# Minibinder variants against UPF0225 protein OC25_20210

The target is UPF0225 protein OC25_20210, or possibly one domain of it.

Target sequence: MNISNCPCGSGLLYQNCCKPYHLKQQTAPTAEALMRSRYSAFVVQDGDYLVETTHSSKRKGNSKDAYLKSAKNTKWLKLEIVGSTFDTVEFKAYYLNKKFQTEVLHEKSNFRLEAGKWYYVDGEFYS

Starting binder sequence: SLQEFMDMIYDKLFENTVSPQEAIEMVEKEKKEHPEYKKELDKIKKALKVMKKLVDEFEARRSNQ

Computed backbone of the complex, before any changes:
Amino acid sequence: MNISNCPCGSGLLYQNCCKPYHLKQQTAPTAEALMRSRYSAFVVQDGDYLVETTHSSKRKGNSKDAYLKSAKNTKWLKLEIVGSTFDTVEFKAYYLNKKFQTEVLHEKSNFRLEAGKWYYVDGEFYS
Amino acid sequence: SLQEFMDMIYDKLFENTVSPQEAIEMVEKEKKEHPEYKKELDKIKKALKVMKKLVDEFEARRSNQ
């Protein structure tokens, strides 16, 4: 799948936005940058990136196979950042499921900075 | 069958080989050929219109950046 524009909606090309993070050429400098890069990883189905950026204490419930299964069953449409703090990001990610229902993943995600790298910890989900 | 049509549309949307507007047009054509599926195809069309609105909003933001 050729991707020219970054799926995260930054307005930049993928190679100039999230691709360097996925290739491990840089680490995300903020919680929001990490969240955008993880959204893009779901779109491009980079399961290794999703595992590597999940805090080690939370990886048991968030295997590569689980991430890939979620990514393969979801047509992501749009990412909207509602707000962010130093270590949280609240966002709405819109998707179309296979039953042709438009759904929203509305989450406030918690992140942790450890040894100079940001990790996803967990999130609170809104209905 | 209706399920085969739905799977084909979803796959084309997932692969980005058709736009939401093109998918809506395909649904309208299918409704004319298979009026017995009108109720379910109208539900799919409604979902596709929501999808089109979201995609159009995303593309408009990109144009303004």

All structures and outcomes here are computed predictions, plausible but untested by experiment.

## L54Y

The L54Y mutant, edited in binder helix 3, ranks worse than the starting design. Leucine rests against L77 on a target strand, whereas with tyrosine the binder cannot be placed reliably. The larger, more polar ring may fit this spot poorly.

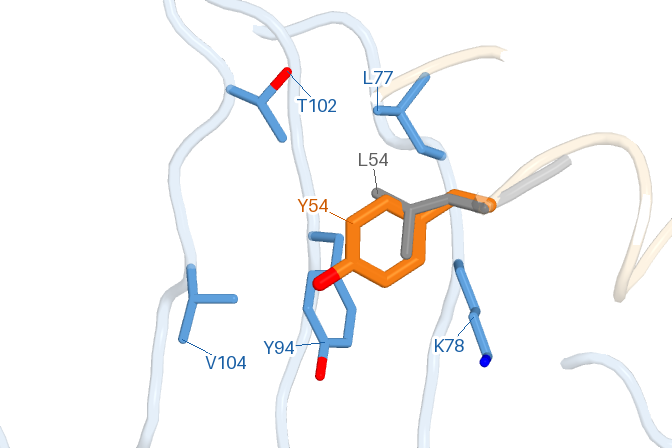
L54Y overlaid on the earlier pose near target L77, K78 and Y94, with the old side chain gray, the new one orange and target residues blue. Only one of the repeated predictions is pictured each time, with dashes for its possible hydrogen bonds; the text follows the consensus of the predictions, so the two can differ.

## L54I

The calculation favors L54I, which becomes the best design so far. Isoleucine keeps the contact with target L77 and adds K78. It matches leucine in size and hydrophobicity, so the gain probably comes from its branching closer to the backbone.

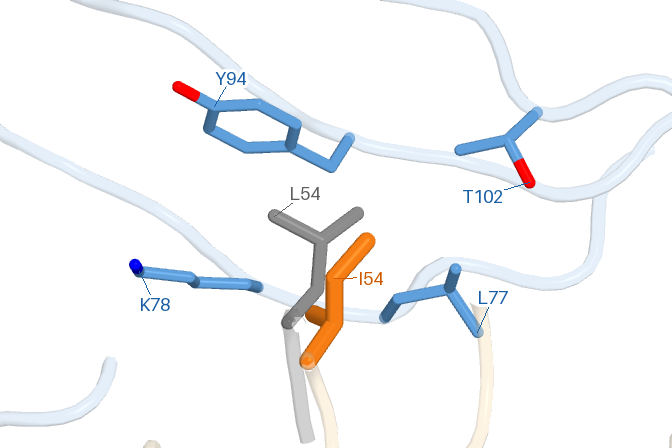
L54I beside target L77, K78, Y94 and T102.

## L13P

L13P, in binder helix 1, ranks far worse than the best design so far. The leucine's backbone hydrogen-bonds to target K75; the proline mutant has no dependable docking arrangement. Proline lacks an amide hydrogen and likely distorts the helix, besides removing a large nonpolar side chain.

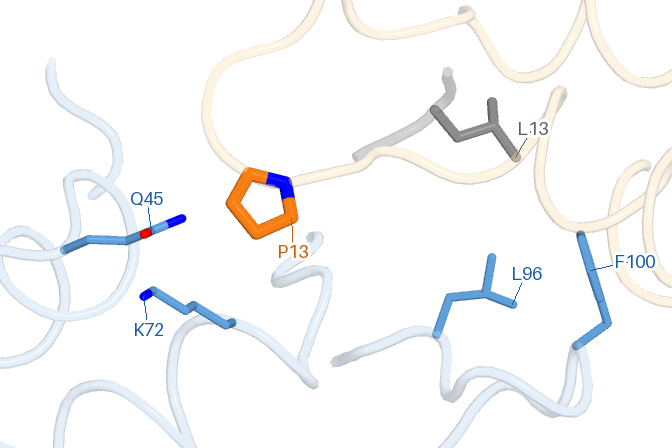
L13P overlaid on the earlier pose, with target Q45, K72, L96 and F100.

## Y10F

Y10F, also in helix 1, ranks better and is carried forward. Removing the hydroxyl costs a hydrogen bond to the backbone of target L96, but the ring still lies against L96, N97, K98 and F100 and now reaches K75. Binder F14 trades target K75 for Q45. Ring packing seems to matter more here than the hydrogen bond.

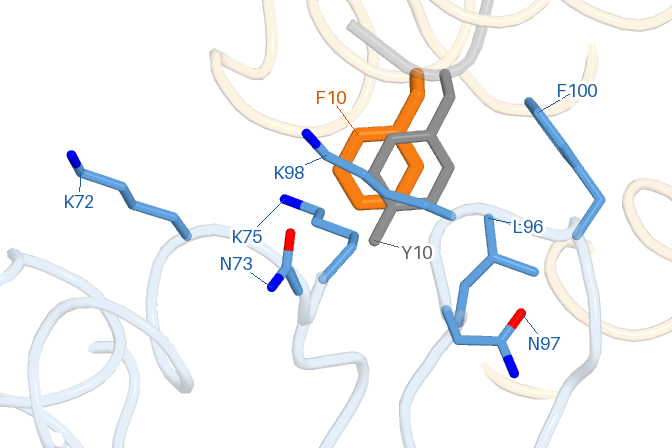
Y10F among target K75, L96, N97, K98 and F100.

## L13Q

The calculation strongly disfavors L13Q. The backbone hydrogen bond to target K75 survives, but binder L48 loses touch with target F100. Since helix-friendly glutamine fares badly, as proline does, leucine's nonpolar side chain probably supports the surrounding packing.

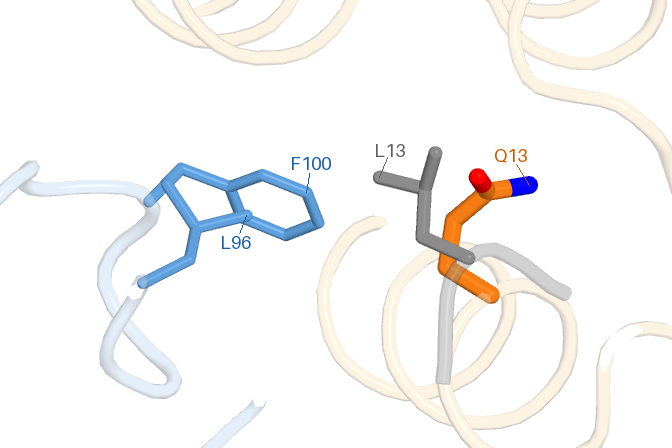
L13Q near target L96 and F100.

## A47S

With A47S in helix 3, the design ranks better, and the edit is kept. Alanine simply touches target F100. Serine hydrogen-bonds to the backbones of target F100 and T102 and to the T102 side chain, and its own backbone also bonds to T102. A small hydroxyl appears well suited to these exposed polar groups. Elsewhere, binder F14, I54 and V55 pick up target K75, Y94 and L77, respectively.

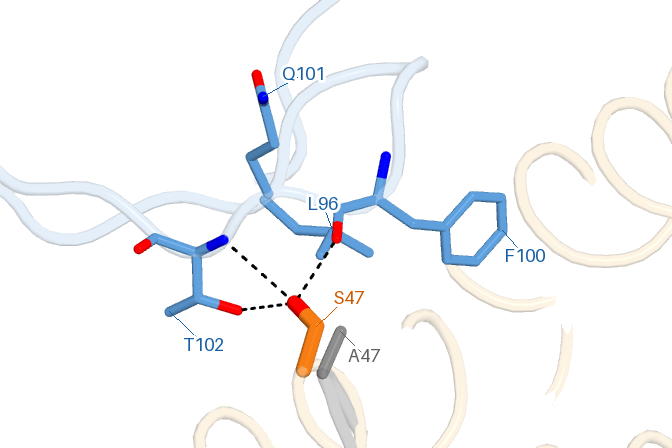
A47S with target L96, F100, Q101 and T102.

## L48V

L48V, at the next position in helix 3, ranks worse. Valine still meets target F100, but binder S47 now leans on F100 and loses its hydrogen bonds to T102. The shorter side chain may shift the helix enough to misalign the serine.

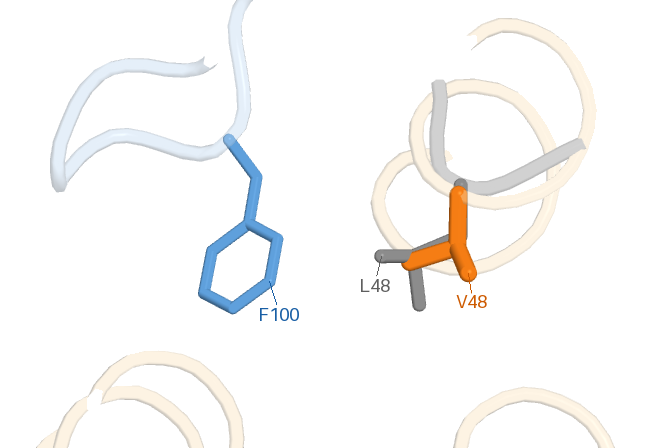
L48V next to target F100.

## F10L

The F10L mutant is disfavored. In the best design so far, this ring spans target N73 to K75, L96 to K98, and F100; leucine reaches only K98 and F100. Binder F14 shifts its contacts, and the backbones of binder L13 and S47 lose their bonds to target K75 and T102. Hydrophobicity alone apparently cannot replace a broad aromatic face.

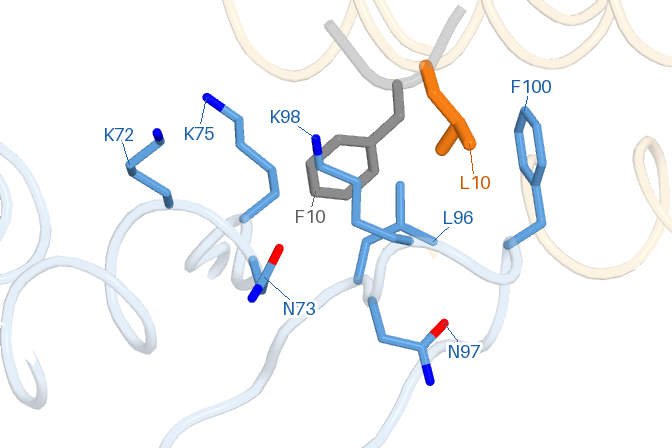
F10L among target N73, K75, L96, K98 and F100.

## V55E

Placing glutamate in helix 3 with V55E gives a worse ranking. Valine touches target L77, while glutamate finds no lasting partner, suggesting that charge suits this nonpolar spot poorly. Binder F10 also loses target L96, binder F14 loses target K75, and the backbone of binder S47 loses its bond to target T102.

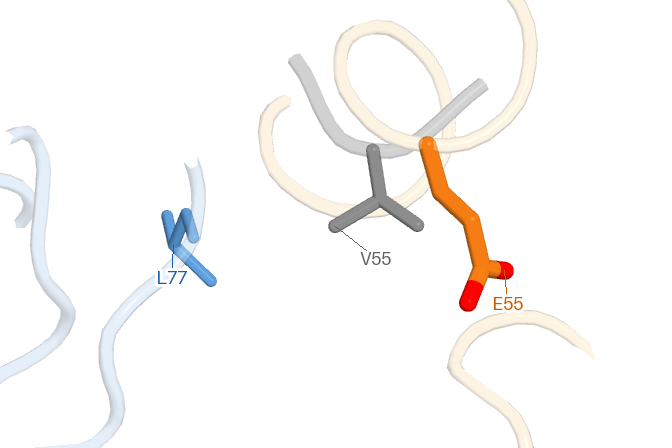
V55E beside target L77.

## V55R

V55R ranks far worse than the best design so far. Arginine likewise gives up target L77 without a stable replacement. The same distant contacts disappear as with glutamate, although binder S47 gains one with target F100. With both charges disfavored, the position seems to need a nonpolar side chain, and valine stays.

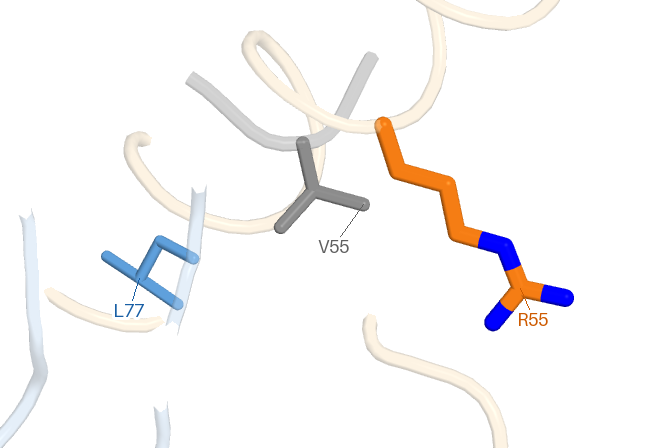
V55R beside target L77.

## F58W

F58W, late in helix 3, leaves the ranking about level and is not adopted. Tryptophan covers target G9 and K78 just as phenylalanine does, while binder V55 slips off target L77. The extra ring area brings no evident benefit.

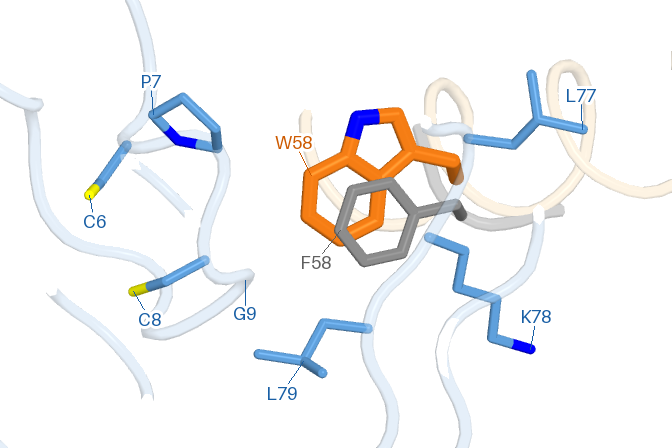
F58W near target G9, L77 and K78.

## I9L

The calculation favors I9L in helix 1, and this mutant becomes the best design so far. Both side chains sit against target F100, but binder L13 now touches it too. Leucine's shape, or its greater liking for helices, may help the binder settle around that ring.

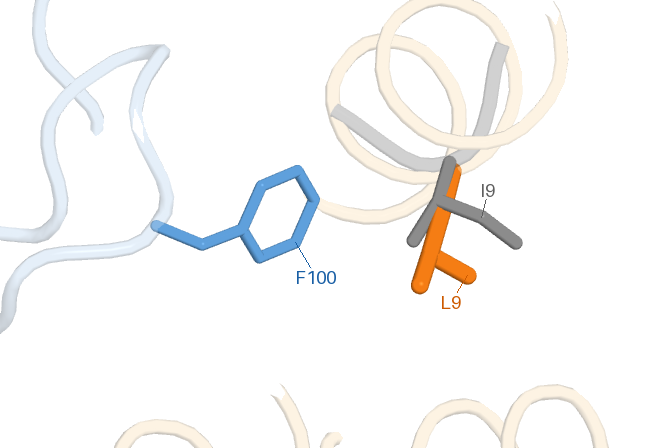
I9L next to target F100.

## F58L

F58L makes little difference to the ranking and is set aside. Leucine holds on to target K78 and lets go of G9, which suggests that the ring's contact with G9 contributes little.

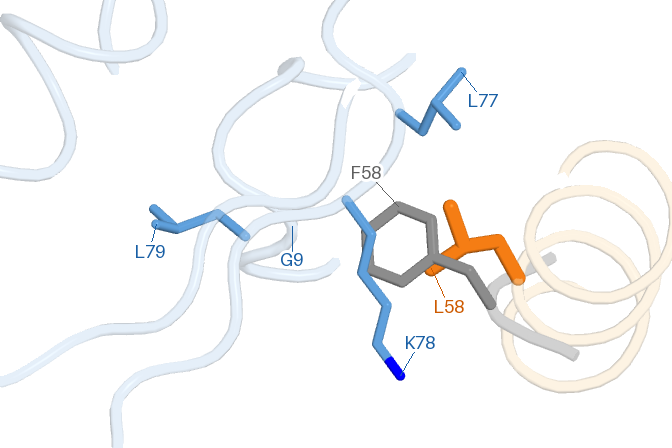
F58L with target G9, L77, K78 and L79.

## F10Q

F10Q is strongly disfavored. Phenylalanine bridges the target segments around K75 and L96, whereas the glutamine mutant's placement is too uncertain to read contacts from. Together with the leucine result, this points to a need for a large, flat, nonpolar surface at binder position 10.

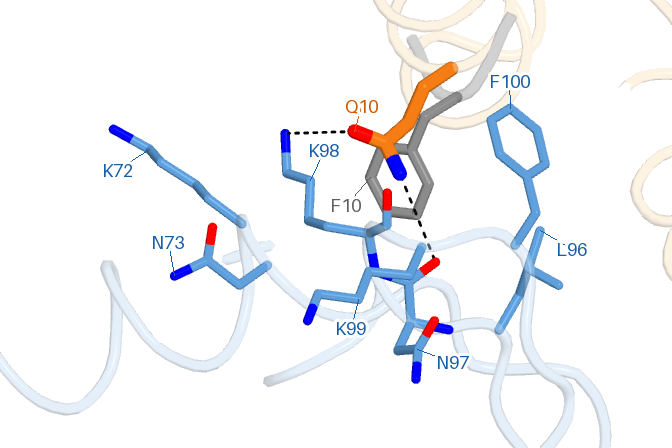
F10Q among target N73, L96, N97, K98 and F100.

## M51H

M51H, in the middle of helix 3, ranks worse. Histidine keeps methionine's contact with target L77 and adds K75. However, binder F10 and F14 lose target L96 and K75, respectively, and the backbone of binder S47 no longer bonds to target T102. A rigid, polar ring may fit less easily than flexible methionine.

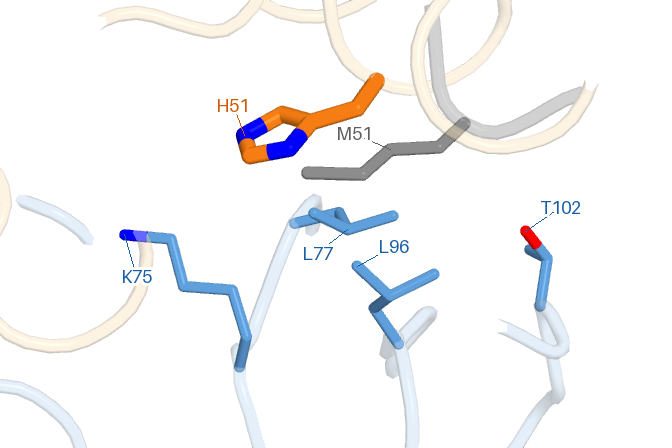
M51H with target K75, L77, L96 and T102.

## F58E

The F58E mutant ranks better and is carried forward. Where phenylalanine lies against target G9 and K78, glutamate only grazes G9, L77 and K78. Binder R61 gains a hydrogen bond to the backbone of target G9, and binder R62 loses target N5. Glutamate's own contacts do not explain the gain; the new hydrogen bond, or attraction to the positive target K78, may contribute.

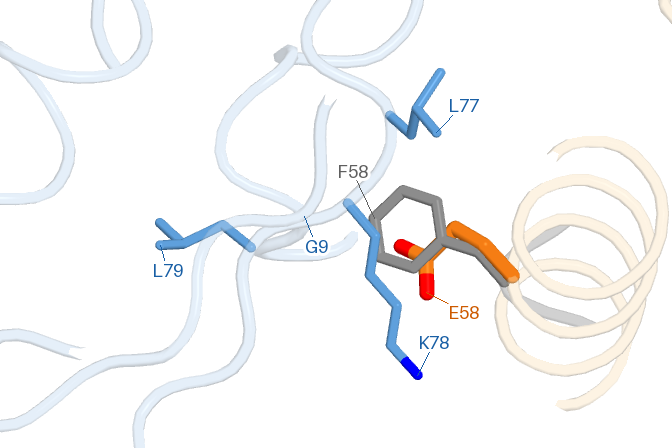
F58E near target G9, L77, K78 and L79.

## I54R

With I54R, the design ranks far worse. Isoleucine nestles against target L77, K78 and Y94, but arginine retains only K78, a like charge. Binder M51 and R62 gain target K75 and N5, respectively, yet binder F10, F14 and S47 suffer the same losses as with M51H. As tyrosine also suggests, this site probably prefers a compact nonpolar side chain.

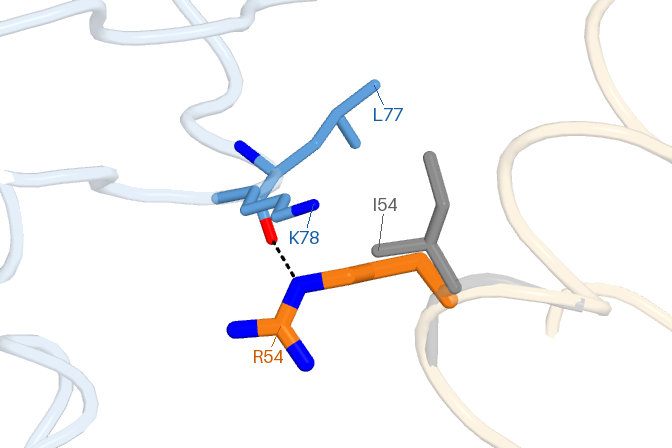
I54R near target L77 and K78, with the earlier binder overlaid on the new pose.

## I9L, Y10F, A47S, L54I and F58E together

The best design overall is the F58E mutant, which carries these five edits and ranks far better than the start. Its interface is predicted with confidence.

Final binder sequence: SLQEFMDMLFDKLFENTVSPQEAIEMVEKEKKEHPEYKKELDKIKKSLKVMKKIVDEEEARRSNQ

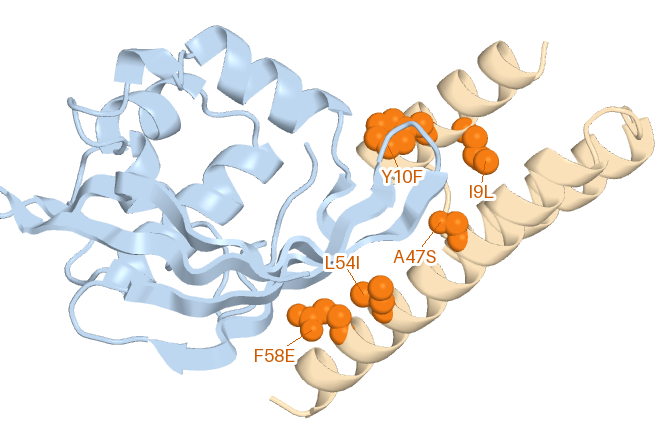
The whole final complex, with the target pale blue, the binder pale orange and side chains that differ from the start as orange spheres.

## What this target wants from a binder

The predictions favor nonpolar side chains around target F100, supplied by binder M6, L9, F10, I44 and L48, with leucine preferred to the beta-branched residues tried at 9 and 48. Binder position 10 does best as phenylalanine, spanning two target segments, and position 13 as leucine. At binder position 47, a small hydroxyl that hydrogen-bonds to target F100 and T102 is favored.

Around target L77, the predictions favor binder M51, I54 and V55, all nonpolar and of moderate size. Binder position 58 is tolerant, and glutamate ranks above the hydrophobic residues tried there.

The binder edits that the calculation argues against are proline or glutamine at 13, loss of the ring at 10, a shorter side chain at 48, polar rings at 51 or 54, arginine at 54, and either charge at 55.